Q: Which surface of the Flavobacteriaceae TonB C-terminal domain does this 67-residue minibinder cover?

Target: MKYSVFTILLFFISISLSQDTISVDSQSTYPVYRGCDKDMTNEELKRCSKKKIMNFIKMSFDTGIADVALPLEKSTQFRLDFIINKKGKVEQVNAKANHRAIAIEAIRVTKRLPKFKKPGTENDEAVDTPFSMLMTIYF

Starting binder: MREELLREVVEFYRRFNGLGMVPQGRNVVYTLDSETGRESYELNSDDPELRRRFEEFLAEFRRRLAQ

Modelled complex:
Amino acid sequence: MKYSVFTILLFFISISLSQDTISVDSQSTYPVYRGCDKDMTNEELKRCSKKKIMNFIKMSFDTGIADVALPLEKSTQFRLDFIINKKGKVEQVNAKANHRAIAIEAIRVTKRLPKFKKPGTENDEAVDTPFSMLMTIYF
Amino acid sequence: MREELLREVVEFYRRFNGLGMVPQGRNVVYTLDSETGRESYELNSDDPELRRRFEEFLAEFRRRLAQ
Repeated sequence: MKYSVFTILLFFISISLSQDTISVDSQSTYPVYRGCDKDMTNEELKRCSKKKIMNFIKMSFDTGIADVALPLEKSTQFRLDFIINKKGKVEQVNAKANHRAIAIEAIRVTKRLPKFKKPGTENDEAVDTPFSMLMTIYF
Repeated sequence: MREELLREVVEFYRRFNGLGMVPQGRNVVYTLDSETGRESYELNSDDPELRRRFEEFLAEFRRRLAQ
């Protein structure tokens, strides 16, 4: 009988800890890119930031490199992953592409992104925020 | 940097254009991590002939980069 009571007690303790942790401490804000309204929701900020970052990269990307790298294509697609750090700076840029030259150029222009107006926060503390996007460049 | 990159592109195109490895560009995925400088190539195909050609490409490319 002793082991049955002990097993039941452990089960209830686990449930209580999970609920308390989840319900109390979650308040987060997404980073605010330049030109995005700080009063937007997190989903609106994410969409606004992606649109403006996409436009920056499209304006800055040297399509002459893409023409030489992919002479039979009309467009190229690449993936970007980076961190928006606690100061709003872009760092740790990773690129996946179908040609080395495209990835290098993508990283070059992404590193030129201006600092975000505000970093992401959790419970009013600045945090690193991952950012991912899929880009298409037409030549 | 731009001229160096264009030279690499021309050499890659010239060398591998006839192997069907010119990316249209679904079979080869290139990854670059700008923090570490680590780079990798992956073949997204089960075709054994493409695998052999891909391994030849990697061996040659790595040799050139080590220079």

A: It covers an exposed strand, two helices and nearby loops. The binder's first strand pairs with target residues V93 to A97, while its first helix lies across I65, V68, A69 and I104. All structures and outcomes here come from computation, not measurement. Residues we mention from 62 upward are the target's, and lower numbers are the binder's.

Q: The first mutant has R to Q at position 2 and Q to R at position 24. R2, in the first helix, forms a salt bridge with D62; Q24, in the second, has no lasting target contact. Is it a stronger or weaker candidate?

A: Weaker, by prediction, with no reliable bound arrangement. Losing the salt bridge may matter, but the edits cannot be separated.

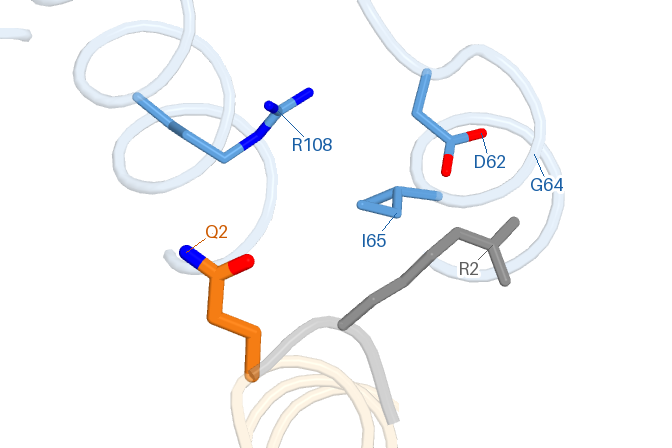
R to Q at position 2, overlaid on the earlier pose near D62 and I65, with the old side chain gray, the new orange and target residues blue. These views use one predicted model apiece and draw its polar contacts as dashes; the text follows the consensus of the predictions, so the two can differ.

Q: Take E to N at position 8 and T to I at position 31. Helical E8 pairs with R100, and T31, on the strand, hydrogen-bonds to K96. Where does this stand against the start?

A: Behind it in predicted binding, and its placement is uncertain. Both edits remove polar partners of basic target residues, a plausible cost.

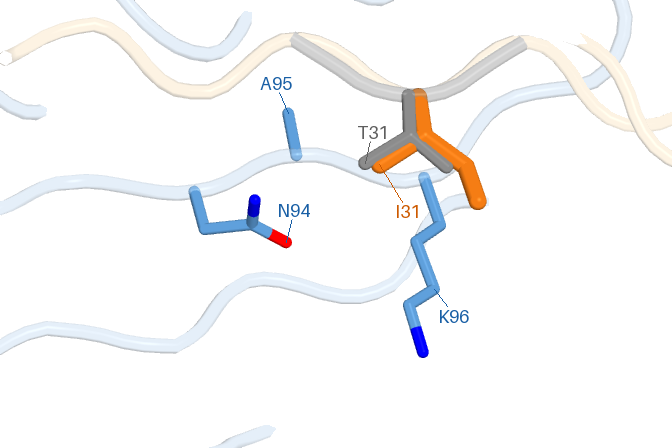
T to I at position 31, beside N94, A95 and K96.

Q: Should V to S at position 9 with G to A at position 25 bind worse? V9 rests against V68, A69 and A101; G25, in the second helix, makes a backbone hydrogen bond to N98.

A: No, it is predicted to bind better, and becomes the best design so far. S9 keeps V68 and A69, A25 only grazes N98, and V22 now meets L72. A smaller residue 9 may fit more easily, or alanine may steady its helix.

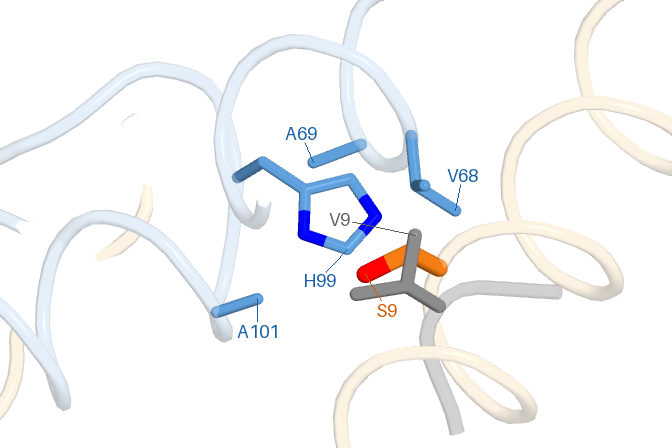
V to S at position 9, among V68, A69 and A101.

Q: Building on that, is binding tighter or looser after L to Y at position 5 and D to S at position 33? L5 sits against A101 and I104, while D33 skims V93 and N94.

A: Looser, as modelled, with no dependable pose. Tyrosine may be too bulky for that nonpolar patch, though the strand edit could contribute.

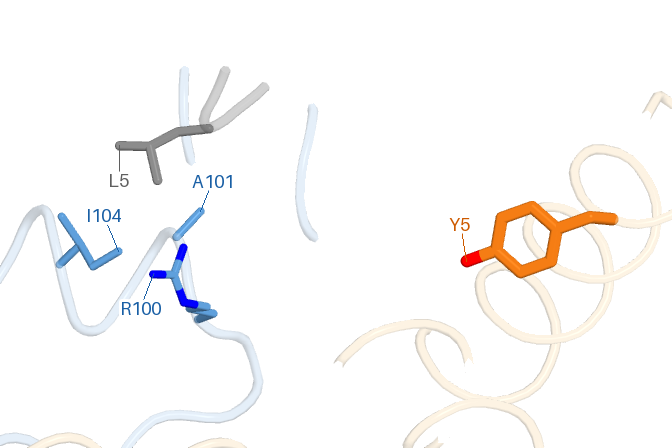
L to Y at position 5, overlaid on the earlier pose by A101 and I104.

Q: R26, in the second helix, forms a salt bridge with E73 and a backbone hydrogen bond to N98. Does R to D at position 26 retain, exceed or fall short of the best design so far?

A: Its predicted binding falls short, and no clear pose emerges. Aspartate probably turns attraction to E73 into repulsion.

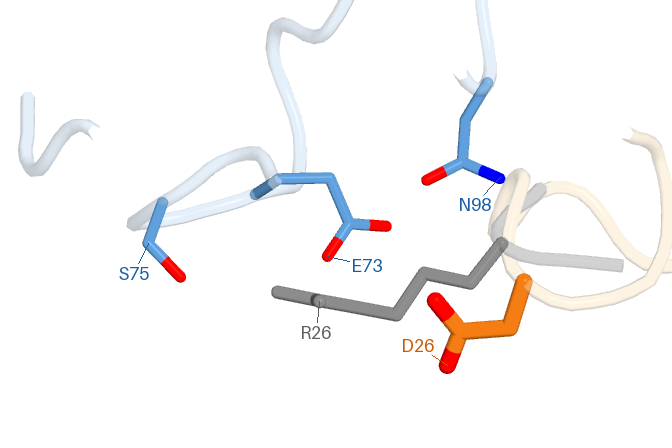
R to D at position 26, near E73 and N98.

Q: Consider R to L at position 2 and L to I at position 32. R2 pairs with D62; L32 bonds backbone to backbone with A95 and touches I104 and I107. Stronger or weaker?

A: Weaker, the prediction suggests, without a trustworthy placement. The lost charge or isoleucine's branching near the backbone could be responsible.

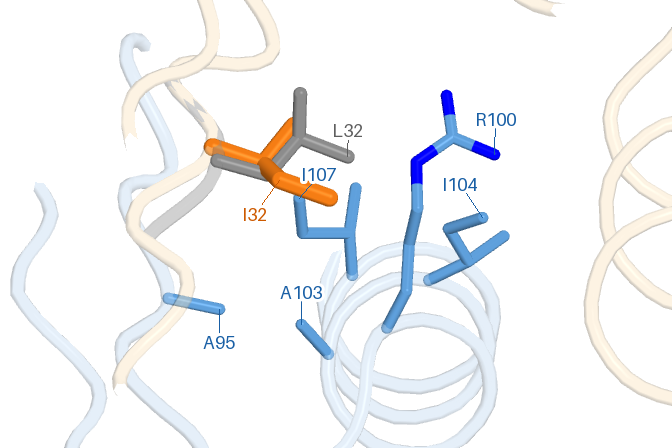
L to I at position 32, with A95, I104 and I107.

Q: Where does P to A at position 23 with R to K at position 51 stand? They lie in the second and third helices, neither in steady contact with the target.

A: Ahead in predicted binding, so both carry forward. Neither new residue engages the target, but V28 now leans on N98 and Y41 hydrogen-bonds to the R100 backbone. Removing proline might let the binder settle differently, though neither edit is tested alone.

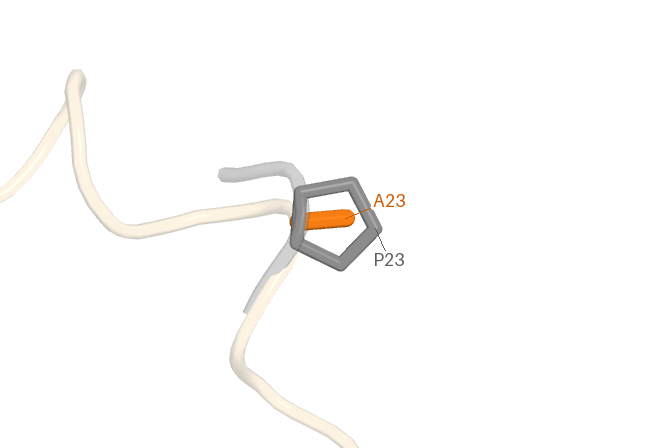
P to A at position 23, with no target residue close enough to draw.

Q: V29, on the pairing strand, lies against K96. Should V to T at position 29 bind worse?

A: Yes, far worse by prediction. T29 still touches K96 and R2 gains I65, but E8 loses its packing against R100, and S9 leaves V68 and A69. Threonine is similar in shape, so its polarity may be what unsettles the fit.

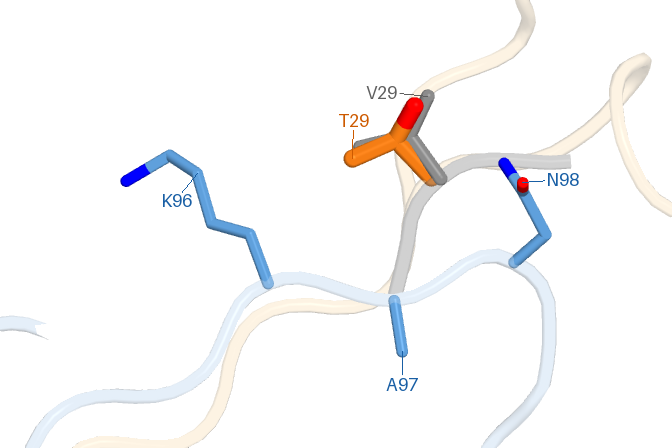
V to T at position 29, beside K96, A97 and N98.

Q: Tighter or looser after R to L at position 2 and L to H at position 5? R2 pairs with D62, and L5 covers A101 and I104.

A: Looser, as computed. L2 touches I65, while H5 keeps I104 and hydrogen-bonds to R100. S9 and Y13 gain hydrogen bonds, but S9 leaves V68 and A69, and F12 leaves H99. The new bonds apparently do not repay the lost salt bridge and packing.

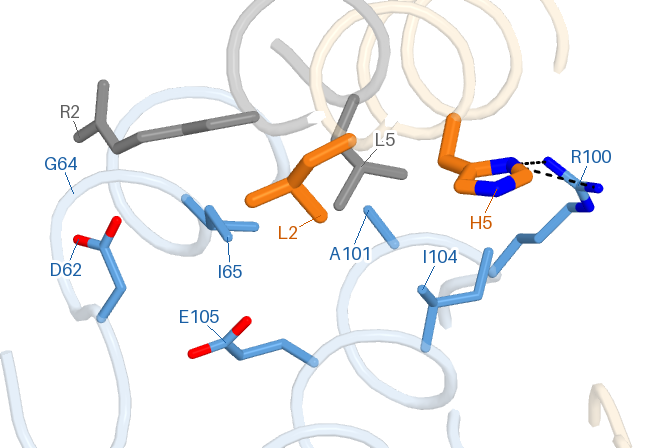
L to H at position 5 and R to L at position 2, near D62, I65, R100 and I104.

Q: What about S to N at position 9 with Y to W at position 41? S9 touches V68 and A69; Y41, on the second strand, bonds to the R100 backbone. Is binding retained?

A: It is expected to fall short. N9 touches A69 and bonds to the A101 backbone, while W41 merely rests on R100. E8, F12 and V22 lose packing contacts. Either larger side chain might displace the binder.

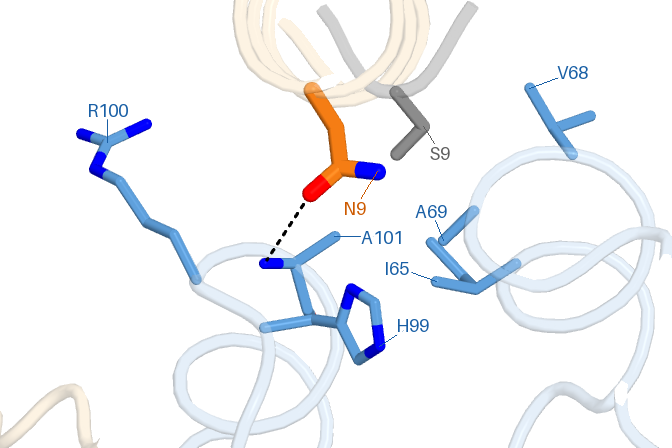
S to N at position 9, among V68, A69 and A101.

Q: F16, in the first helix, has no regular target contact. Is F to L at position 16 a stronger or weaker candidate?

A: Much weaker, by prediction. L16 also stays off the target, yet S9 loses V68 and A69, and Y13 replaces F12 against H99. The phenylalanine may support the binder's own fold and so position the helix.

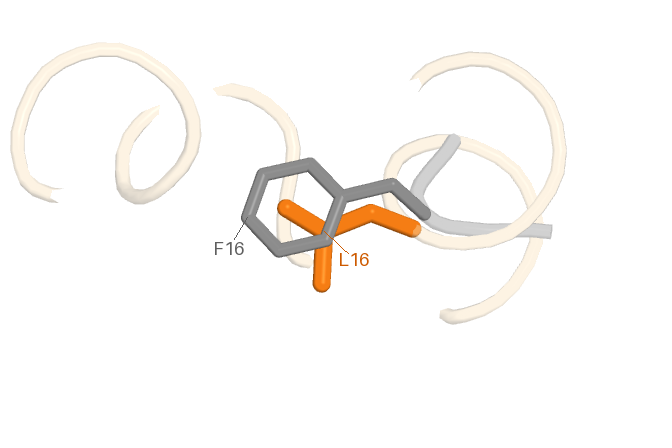
F to L at position 16, with the old binder overlaid on the new pose and no target residue nearby.

Q: A23 makes no steady target contact either. Where does A to S at position 23 stand?

A: Ahead in modelled binding, making it the best design so far. Serine gains no target partner, and the contacts do not explain the improvement.

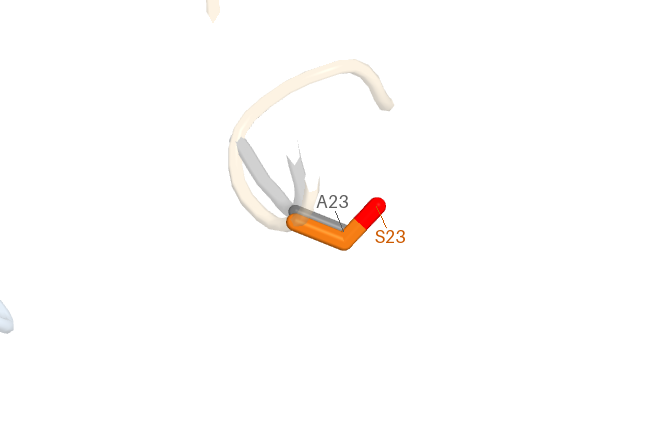
A to S at position 23, with no target residue in range.

Q: Should V to T at position 29 with S to A at position 34 bind worse? V29 touches K96. S34, in the loop after the strand, touches I107 and bonds to the V93 backbone through both backbone and hydroxyl.

A: Yes, the prediction is far worse. T29 only brushes K96, while A34 keeps the backbone bond and lies against V93 and I107. E8 and S9 lose the same packing as with T29 alone, which points toward threonine.

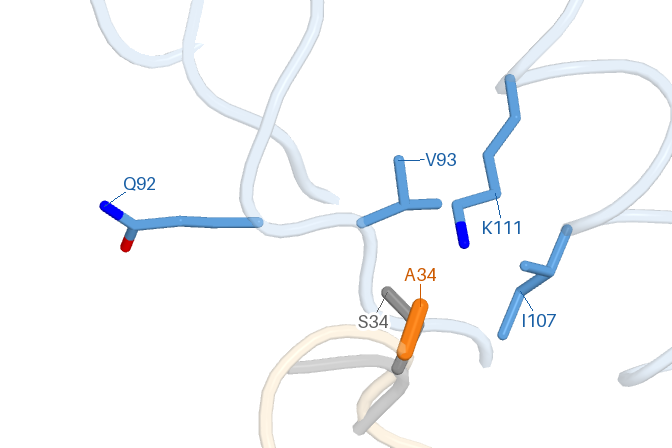
S to A at position 34, near V93 and I107.

Q: Tighter or looser after L to A at position 19 and S to A at position 34? L19, in the first helix, has no stable target contact; S34 meets V93 and I107 as before.

A: Tighter, as predicted, and both edits stay. A34 again trades the hydroxyl bond for packing against V93, and V29 loses contact with K96. A methyl group plausibly suits this nonpolar spot, although A19 may contribute.

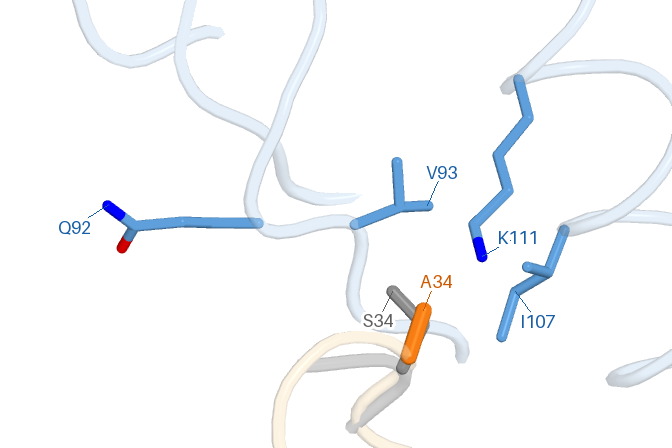
S to A at position 34, with Q92, V93, I107 and K111.

Q: A25 lightly touches E73 and N98. Does A to M at position 25 retain, exceed or fall short of the best design so far?

A: It falls short in computed binding. M25 reaches L70, but a long side chain may fit poorly beside these target loops.

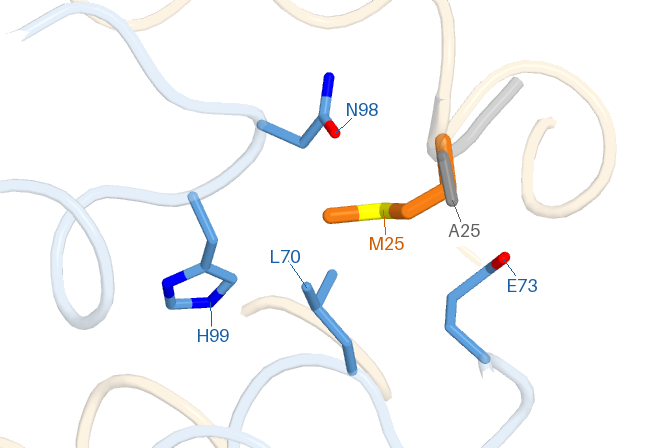
A to M at position 25, near L70, E73 and N98.

Q: Take F to M at position 12 and D to R at position 33. F12 lies against H99, and D33 grazes V93 and N94. Stronger or weaker?

A: Far weaker, by prediction, with no convincing pose. Losing the aromatic contact or reversing the strand residue's charge could each be the cause.

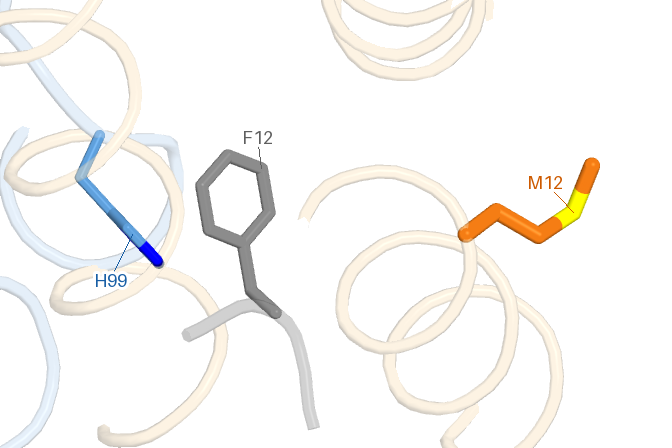
F to M at position 12, overlaid on the earlier pose beside H99.

Q: Where does R to L at position 2 with L to M at position 32 stand? R2 pairs with D62; L32 bonds to A95 and touches I107.

A: Far behind in predicted binding. M32 keeps both contacts, L2 meets I65 instead of D62, and S9 loses A69. Every mutant lacking R2 fares worse, suggesting the salt bridge matters, though each carries another edit.

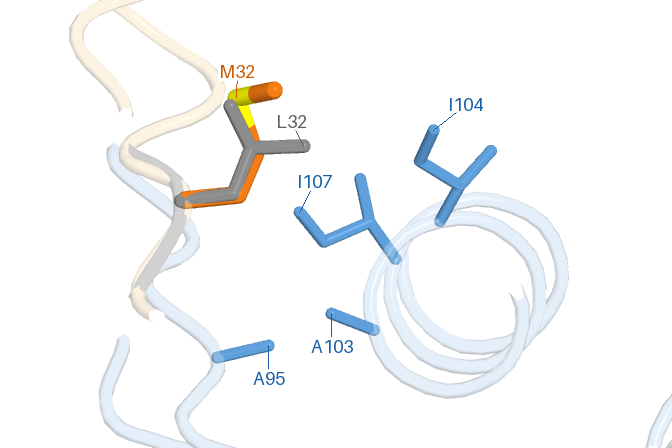
L to M at position 32, with A95, I104 and I107.

Q: Which design is best overall?

A: The one carrying S9, A19, S23, A25, A34 and K51. It is predicted to bind far better than the start, with a confidently modelled interface.

Its sequence: MREELLRESVEFYRRFNGAGMVSQARNVVYTLDAETGRESYELNSDDPELKRRFEEFLAEFRRRLAQ

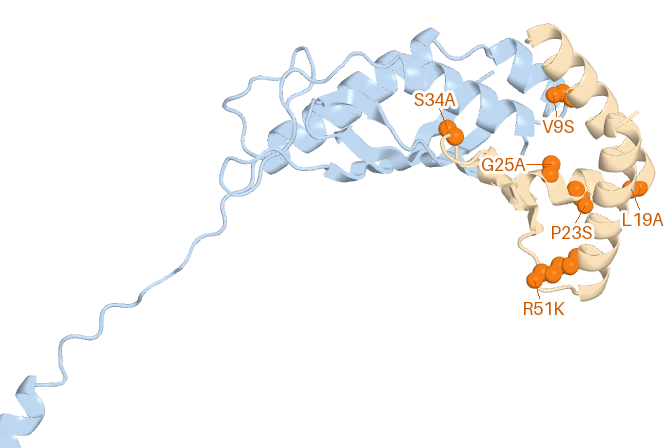
The final complex, with the target pale blue, the binder pale orange and side chains that differ from the start as orange spheres.

Q: What does this target want from a binder?

A: The predictions favor backbone pairing from binder positions 30, 32 and 34 to target A97, A95 and V93, with leucine at 32 and alanine at 34 against I107. Around that, they favor complementary charges: R2 for D62, R26 for E73, and E8 and E39 for R100, whose backbone also bonds to Y41. The first helix does best with leucines at 5 and 6 on the nonpolar patch, a small residue at 9 and an aromatic ring at 12 against H99.

They disfavor aspartate at 26, threonine at 29 and methionine at 25. Positions off the interface count too: phenylalanine is preferred to leucine at 16, and serine to alanine at 23.